Researcher: The target is a quercetin dioxygenase-like cupin family protein: MQKLSLDAKAREHLERAAASSTGRSAETLYGGHEHALRQTLIALRAGTTLSEHENPGEATVLVLRGRVRLRSGEESWEGMAGDLLLVPPARHSLEALEDAATLLTVVKAG

The starting binder is a nanobody: QVQLVETGGGLVQAGGSLRLSCAASGSTSGIYDMGWFRQAPGKEREFVATIRWRGGSTYYADSVKGRFTISRDNGKNMVYLQMHSLKPEDTAIYYCAAEVIDLNYIDPYHDYWGQGTQVTVSS

This is the structural model for those sequences.
């Protein structure tokens, strides 16, 4: 039995992202080839964008801190702490509108 | 980009042993885990064993627990599968796999696969 504090992880990685040359810091909290499920905490400094190819699998982004924008084509959705962004199967991007921490959940298709 | 090359497959008698090796080259700094899958004729590919790159935690399919050991070489991008007490049902193509975490993408999980090495266990 294990417990992790997402609040503590978010603080840690926000500090790392602020100091990073890329404006990013992440830690996979659950994963590996013995599992289909992936959960990764991703912290982004304001203005940082993550781009995506198609076919991310089934995925959600839970915003833990700050504010982000998920964009797909001409549509976009903003999310703040507590919001769950449902990731579309199409090409999309994620932008930090302020320093932000998110929990990405993905189920790998195999 | 990561390339994986397996070696060590072959023909062995039931009860025998083999050691498989997998060498990773290229952009290996983001590896989360490396491990082995196998595929027997007419069956789906199945998980065998994996090792976390950081910390070295190991995980095994129930069918191989106690007989197979996965390990890695510190300082080299090498993963090994030591197989003991081999059975005819272990006959398969064994594939090395690596998962790399790449934050340039919103879906950061990228799998890489080797070409496979044949293991044949005769009775």
């Amino acid at each position: 039995m294990q417990k992790l504090s997402l609040d503590a992880k978010a603080r840690e990685h926000l500090e790392r992202a602020a100091a990073s040359s890329t404006g990013r810091s992440a830690e996979t909290l659950y994963g590996g080839h013995e599992h289909a499920l992936r959960q990764t905490l991703i912290a982004l400094r304001a203005g940082t964008t993550l781009s995506e190819h198609e076919n991310p699998g089934e995925a959600t982004v839970l915003v833990l801190r700050g504010r982000v924008r998920l964009r797909s084509g001409e549509e976009s959705w903003e999310g703040m702490a507590g919001d769950l962004l449902l990731v579309p199967p199409a090409r999309h991007s994620l932008e930090a509108l302020e320093d932000a921490a998110t929990l990405l959940t993905v189920v790998k298709a195999g | 980009q990561v390339q994986l090359v397996e070696t060590g497959g072959g023909l062995v008698q039931a009860g025998g042993s083999l050691r498989l090796s997998c060498a990773a080259s290229g952009s290996t700094s983001g590896i989360y885990d490396m491990g082995w899958f196998r595929q027997a004729p007419g069956k789906e590919r199945e998980f065998v064993a994996t090792i976390r790159w950081r910390g070295g935690s190991t995980y095994y399919a129930d069918s191989v627990k106690g007989r197979f050991t996965i390990s890695r070489d510190n300082g080299k991008n090498m993963v090994y599968l030591q197989m003991h007490s081999l059975k005819p049902e272990d006959t398969a193509i064994y594939y090395c796999a690596a998962e790399v975490i790449d934050l340039n993408y919103i879906d950061p999980y990228h799998d890489y696969w080797g070409q496979g090495t044949q293991v044949t266990v005769s009775s």

Numbering is sequential along each chain, not by an antibody scheme. What is the site like?

Modeller: The binder's CDR1, CDR2 and framework surround a target loop, G31 to E34. CDR3 lies across target strands bearing basic R24, R38 and K108 and hydrophobic L94 and L104, and meets another target loop around S51. However plausible they look, all structures and binding effects here are computed, not measured.

Researcher: What do D33N in CDR1 and Y105N in CDR3 do?

Modeller: They are predicted to be damaging. Binder N33 removes a negative charge near target E34, but loses contact with target G32 and the hydrogen bond to the target H33 backbone. Binder N105 only grazes target H53, where the tyrosine ring rested. The start remains the best design so far.

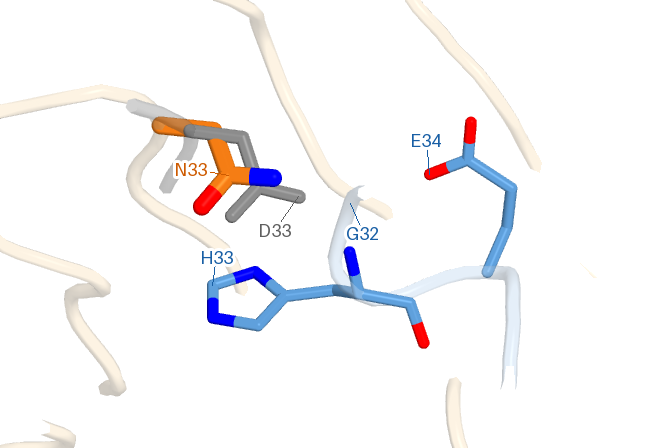
D33N beside target G32, H33 and E34, with the old side chain gray, the new one orange and target residues blue. These views use one predicted model apiece and draw its polar contacts as dashes; the discussion ignores those that don't recur across predictions.

Researcher: And R52K in CDR2, with P108D and Y109W in CDR3?

Modeller: A large predicted loss. Binder K52 keeps the salt bridge to target E34 but not the hydrogen bond to target G31. P108D trades contact with target L104 for a like charge near target E54. Of the tyrosine's target partners, R38, T40, L104, V106 and K108, tryptophan retains only R38.

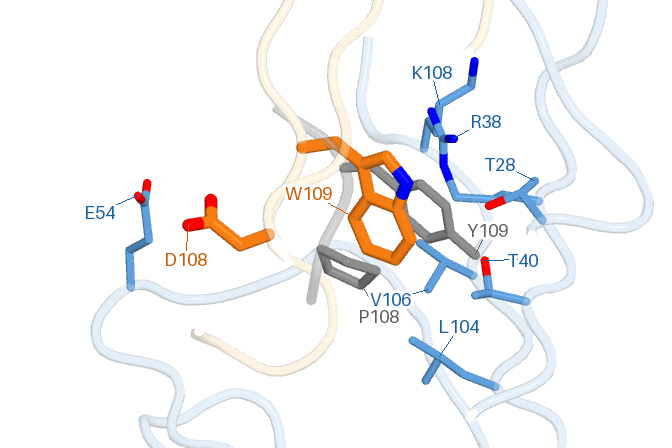
Y109W and P108D among target R38, T40, E54 and L104.

Researcher: What about Y105L, P108K and D111N, all in CDR3?

Modeller: That variant is far less likely to bind, by the model, and cannot be placed reliably. The original residues touch target H53, L104 and H33, respectively. A charge may be unwelcome beside that leucine, although the other mutations could matter as much.

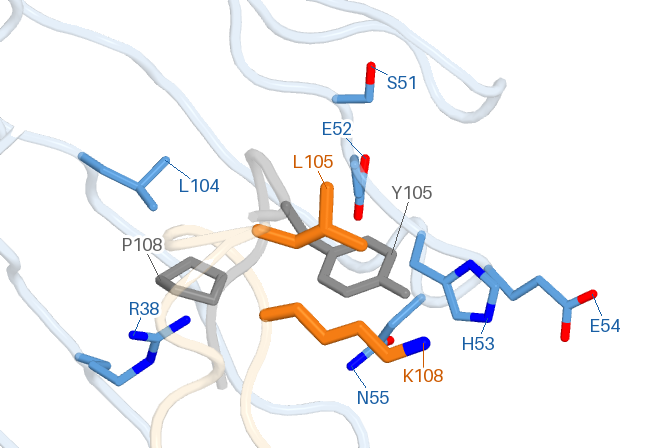
Y105L and P108K near target H53, E54 and L104.

Researcher: Suppose D33N is paired with its neighbour Y32H?

Modeller: The pair is predicted to be tolerated, with no real change, so the start stays. Binder H32 keeps the tyrosine's contact with target T28 and hydrogen-bonds to the target G31 backbone. Here binder N33 preserves the hydrogen bonds to target H33, but CDR3 loses bonds to the target backbone at S51 and T40.

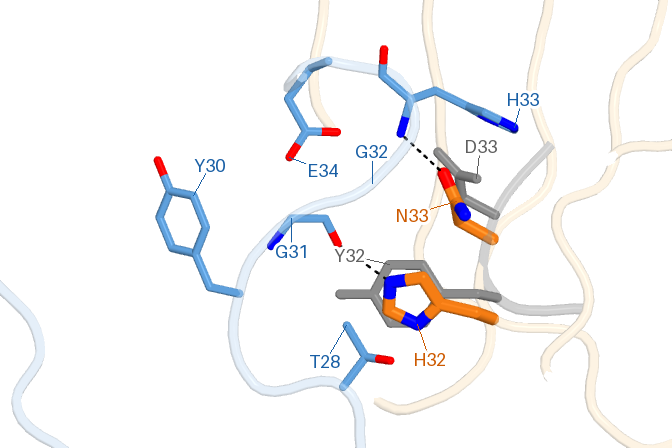
D33N and Y32H with target T28, G31 and H33.

Researcher: The next step makes E99K, L103T and I106W in CDR3. What happens?

Modeller: The combination is predicted to be severely damaging, with no dependable bound structure. E99K reverses a charge that paired with target R38, L103T shortens a side chain lying along target R24 to A26, and tryptophan may be too bulky near target H92 and L94. None of these mutations is carried forward.

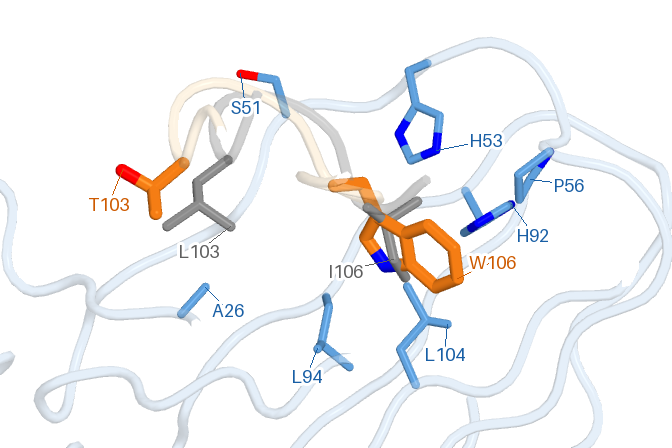
I106W and L103T near target A26, H92 and L94.

Researcher: How do Y32H and Y105N fare with I106F?

Modeller: This design is predicted to bind more tightly and becomes the best design so far. The isoleucine at binder 106 touched target E52, H92 and L94. Phenylalanine keeps the latter two and reaches target L50, V61, L70 and L104, a hydrophobic pocket, while preserving the backbone hydrogen bond to target S51. Binder H32 again bonds to target G31, and binder N105 touches target H53. Better pocket filling is the likeliest cause, though it is not isolated.

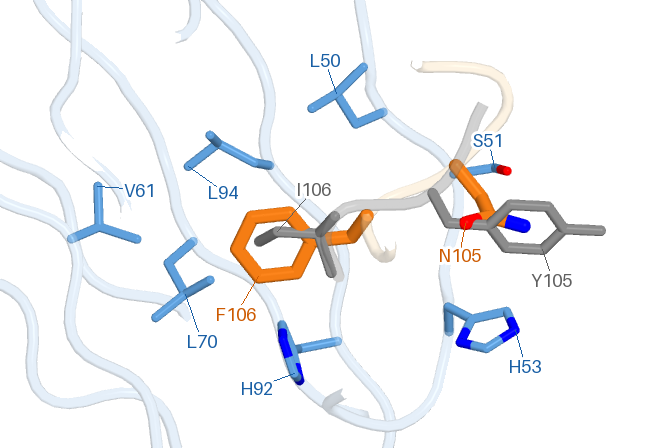
I106F and Y105N with target L50, H53, V61, L70 and L94.

Researcher: What follows from F106Y and Y109R?

Modeller: Much weaker predicted binding. Binder Y106 loses target V61, L70 and L104, perhaps because its hydroxyl suits the oily interior poorly. Binder R109 gives up the hydrogen bond to target T40 and contact with target P56, L104 and V106, and lies against the target's similarly charged R38 and K108.

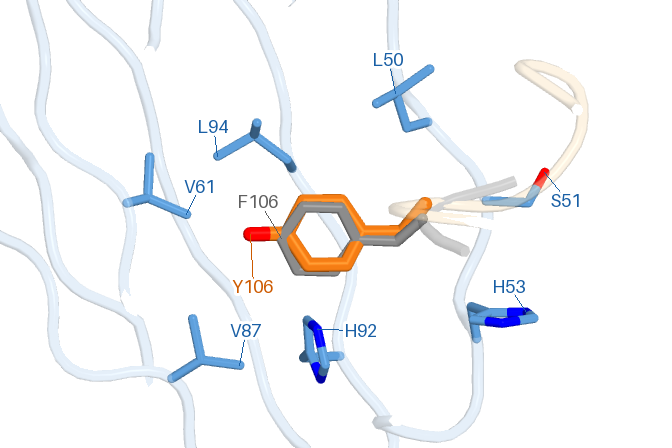
F106Y among target L50, V61, H92 and L94.

Researcher: Next is T50D in CDR2, with A97P and D111L in CDR3.

Modeller: These are predicted to be very damaging. Binder D50 hydrogen-bonds to target H33, and binder P97 makes firmer contact with it, but the new carboxylate sits near target E34. D111L removes a salt bridge to target K108 and a hydrogen bond to target H33. Poorer charge matching probably outweighs the added contacts.

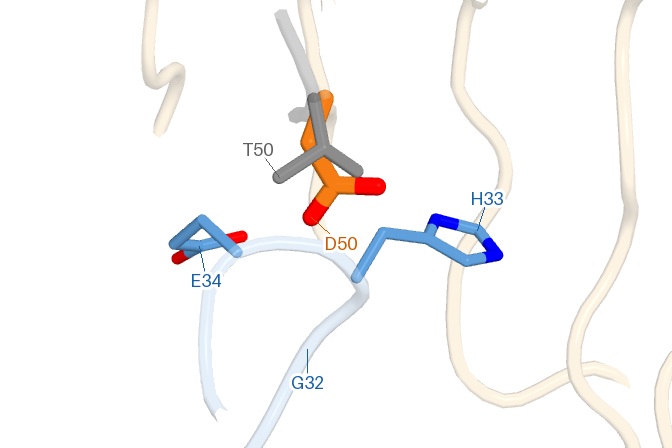
T50D beside target G32, H33 and E34.

Researcher: What about N104K and D107N in CDR3?

Modeller: A predicted gain, and both join the best design so far. Binder K104 adds a backbone-to-backbone hydrogen bond with target S51, while binder N107 touches target H53 and P56 just as aspartate did. Both mutations make CDR3 less negative, which may suit a target loop carrying E52 and E54.

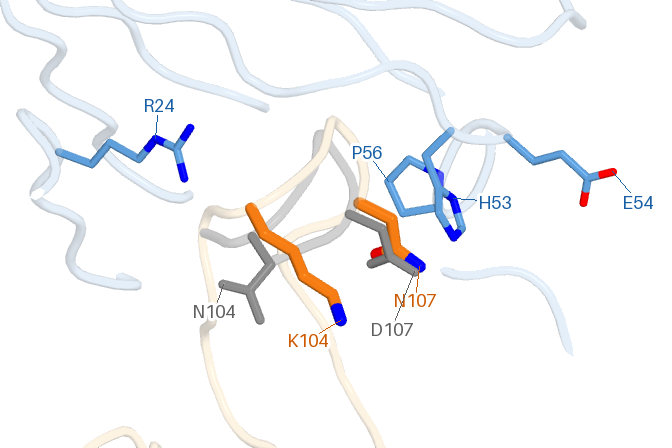
D107N and N104K with target R24, H53, E54 and P56.

Researcher: And E99T, I101N and N105K in the same binder loop?

Modeller: By the model, binding becomes far less likely, and the binder's placement is uncertain. E99T removes the charge bridging target R38 and K108, a plausible cost. Binder I101 only brushed target A26 and T28, while binder N105 rested against target S51 and H53.

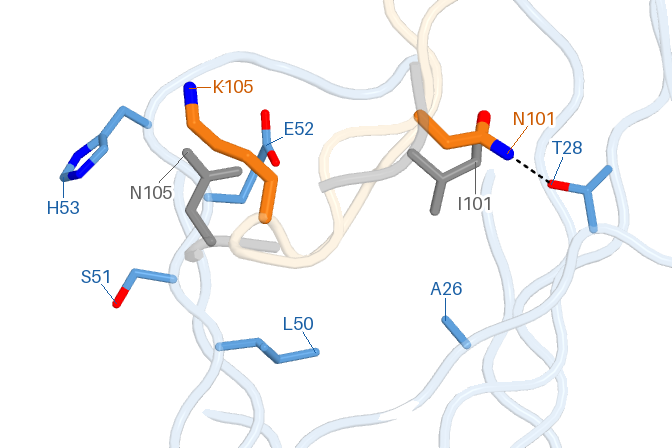
N105K and I101N near target A26, T28, S51 and H53.

Researcher: The next step combines R52Y and R54I in CDR2 with E99L.

Modeller: It is predicted to bind much more weakly. The mutations erase salt bridges to the target: R52Y to E34, R54I to E27, and E99L to R38 and K108. Tyrosine still hydrogen-bonds to target G31 and E34, and leucine finds target G32 and H33, but these seem poor substitutes for paired charges.

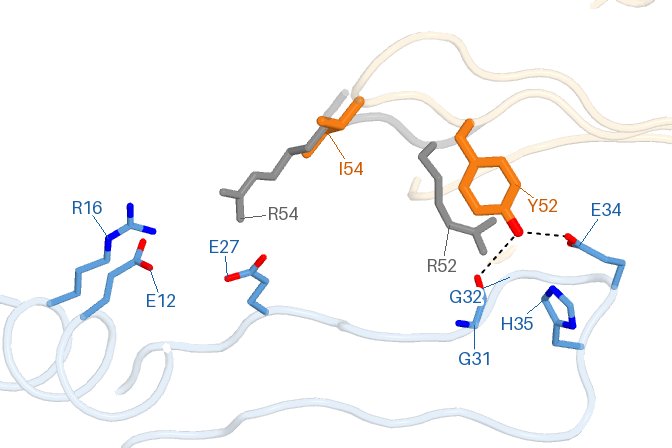
R52Y and R54I with target R16, E27, G31 and E34.

Researcher: How about D33N, R54K and L103V?

Modeller: Together they are predicted to be advantageous, giving a new best design so far. Binder N33 keeps its hydrogen bonds to target H33 without a like charge near target E34. Binder K54 retains the salt bridge to target E27, now near target K9 instead of R16. The smaller binder V103 holds target R24, A26 and I42 while releasing S25 and L50. Binder T50 also gains a hydrogen bond to target H33. Reduced repulsion may help, but no single mutation can take the credit.

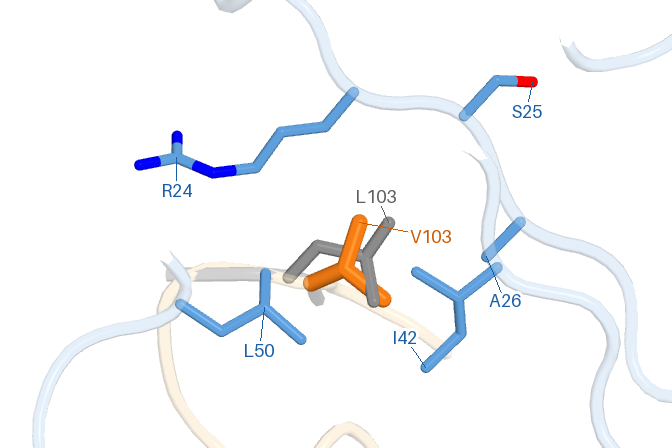
L103V among target R24, S25, A26, I42 and L50.

Researcher: What do N33W, F106N and Y109D do?

Modeller: They bring a large predicted loss, and no trustworthy complex emerges. The binder rings at 106 and 109 give way to small polar groups, presumably leaving hydrophobic target surface uncovered. Tryptophan also replaces a compact hydrogen-bonding partner of target H33.

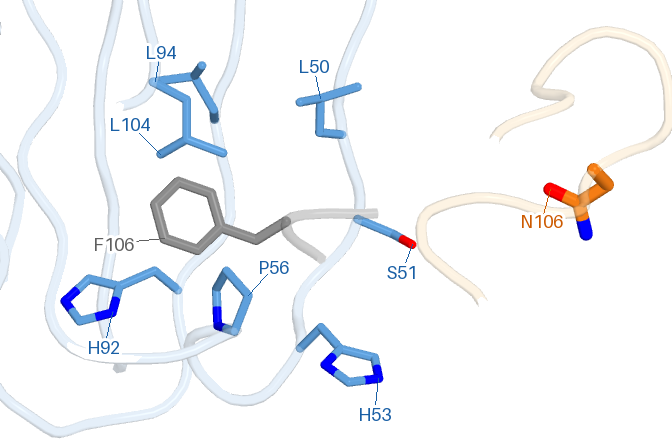
F106N laid onto the earlier design's pose, near target L50, H92, L94 and L104.

Researcher: And K104H, F106W and N107S?

Modeller: Predicted binding is far weaker. Binder W106 still reaches target V61, V87 and H92 but loses L70 and L94, suggesting that a bigger ring fits less well. Binder H104 bonds through its backbone to target R24 instead of S51, and binder S107 loses target H53 and scarcely reaches P56.

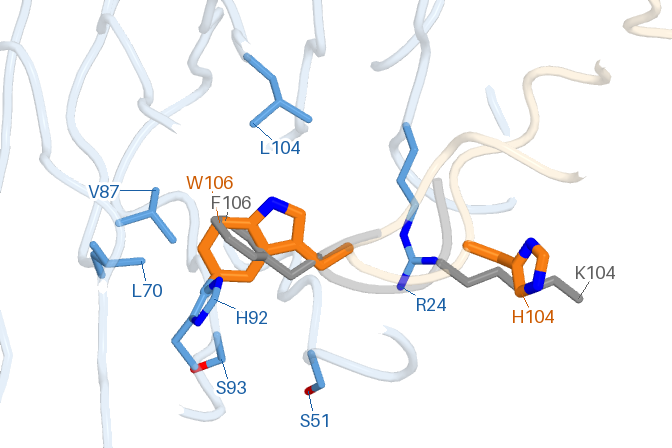
F106W and K104H with target R24, S51, L70, V87 and H92.

Researcher: What if V103W comes with a return to isoleucine, F106I?

Modeller: The pair is predicted to be strongly damaging. Binder I106 keeps the backbone bond to target S51 but falls short of target V61, L70 and V87, probably underfilling the pocket. Binder W103 exchanges contact with target I42 for T40, and the salt bridge from binder K54 to target E27 disappears.

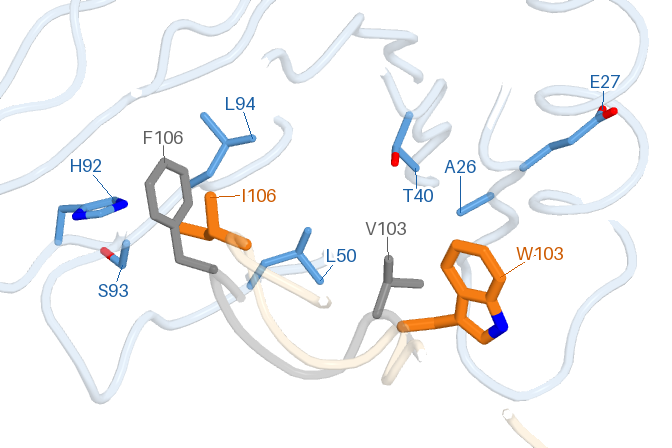
F106I and V103W near target A26, T40, L50, H92 and L94.

Researcher: Now N33V, with K54R and Y59F in CDR2?

Modeller: This variant is less likely to bind, by the model. Valine touches target H33 but loses the hydrogen bonds to it, which may explain the decline. Binder R54 still pairs with target E27, and binder F59 lies against target E34 as tyrosine did.

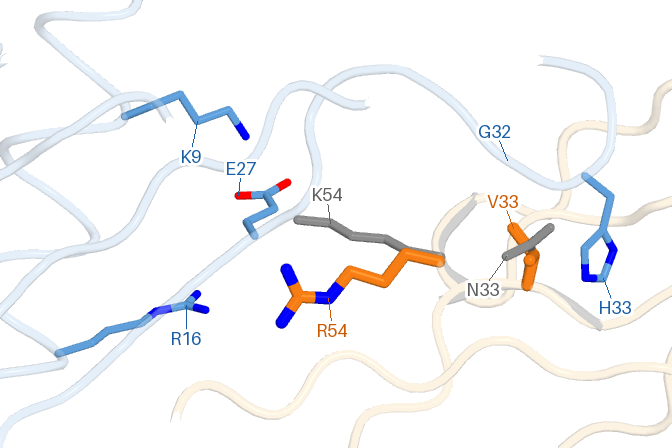
K54R and N33V with target K9, R16, E27 and H33.

Researcher: What about R52K, Y59R and F106V?

Modeller: The predicted loss is large, with no reliable binding arrangement. Valine is probably too small for the pocket. The other mutations alter residues that contact target E34, so the cause could be shared.

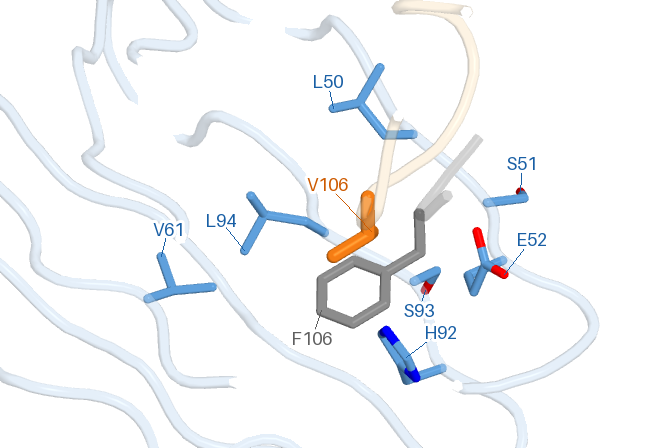
F106V among target L50, V61, H92 and L94.

Researcher: And F106V with Y109R?

Modeller: This too is far less likely to bind, by the model, and its contacts are uncertain. It removes both the ring in the pocket and the ring covering target T40, L104 and V106, which plausibly anchor CDR3.

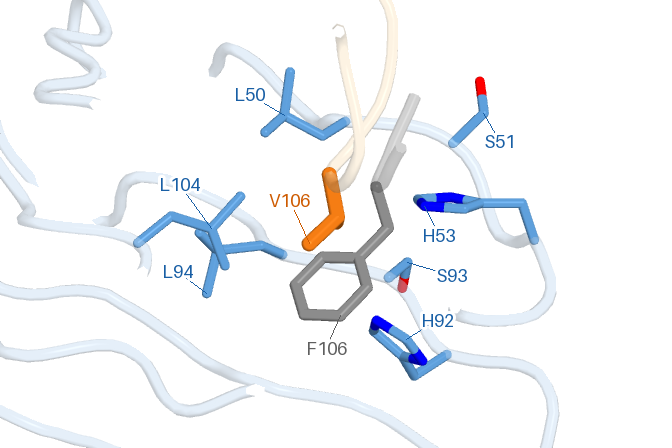
F106V near target L50, H92, L94 and L104.

Researcher: How do N33D, K54S and N105Y fare?

Modeller: They are predicted to weaken binding. Binder D33 restores the negative charge near target E34, and binder S54 loses the salt bridge to target E27. Binder Y105 touches target S51 and H53 as asparagine did, so the charge changes seem the likelier explanation.

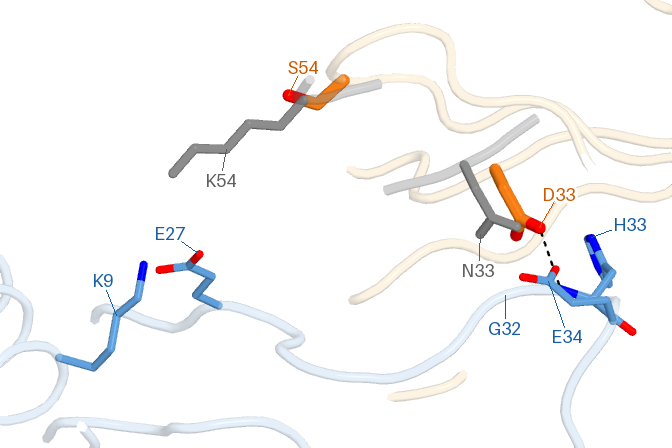
N33D and K54S with target K9, E27, H33 and E34.

Researcher: Which design is best overall?

Modeller: The one carrying Y32H, D33N, R54K, L103V, N104K, Y105N, I106F and D107N, predicted to bind much more tightly than the start: QVQLVETGGGLVQAGGSLRLSCAASGSTSGIHNMGWFRQAPGKEREFVATIRWKGGSTYYADSVKGRFTISRDNGKNMVYLQMHSLKPEDTAIYYCAAEVIDVKNFNPYHDYWGQGTQVTVSS

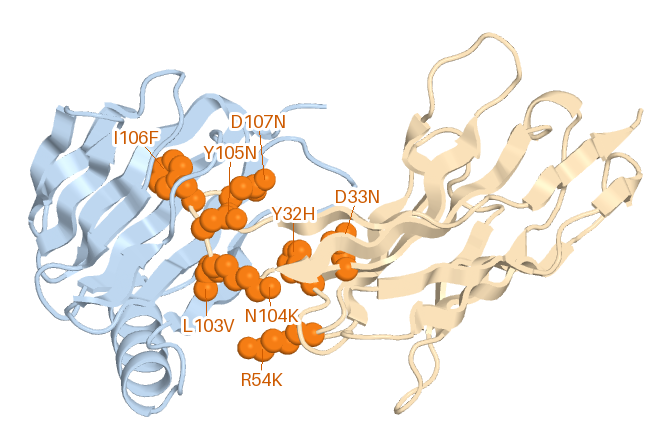
The whole final complex, target pale blue and binder pale orange, with side chains that differ from the start as orange spheres.

Researcher: What does this target want from a binder?

Modeller: The mutations come in groups, so individual preferences are inferred. The predictions favor two aromatic anchors: binder F106 in the pocket lined by target V61, L70, V87 and L94, and binder Y109 covering target L104 and V106 while bonding to T40. Around them, they favor a modest aliphatic residue at binder 103, proline at 108, and backbone hydrogen bonds to target S51.

They also favor matched charges: binder E99 against target R38 and K108, binder D111 against target K108, binder R52 against target E34, and a basic residue at binder 54 against target E27. Neutral amides at binder 33 and 107 appear to suit the acid-bearing target loops. The predictions argue against smaller, larger or more polar residues at binder 106, charges at 108 or 109, extra acids near target E34, and trading salt bridges for hydrophobic contact.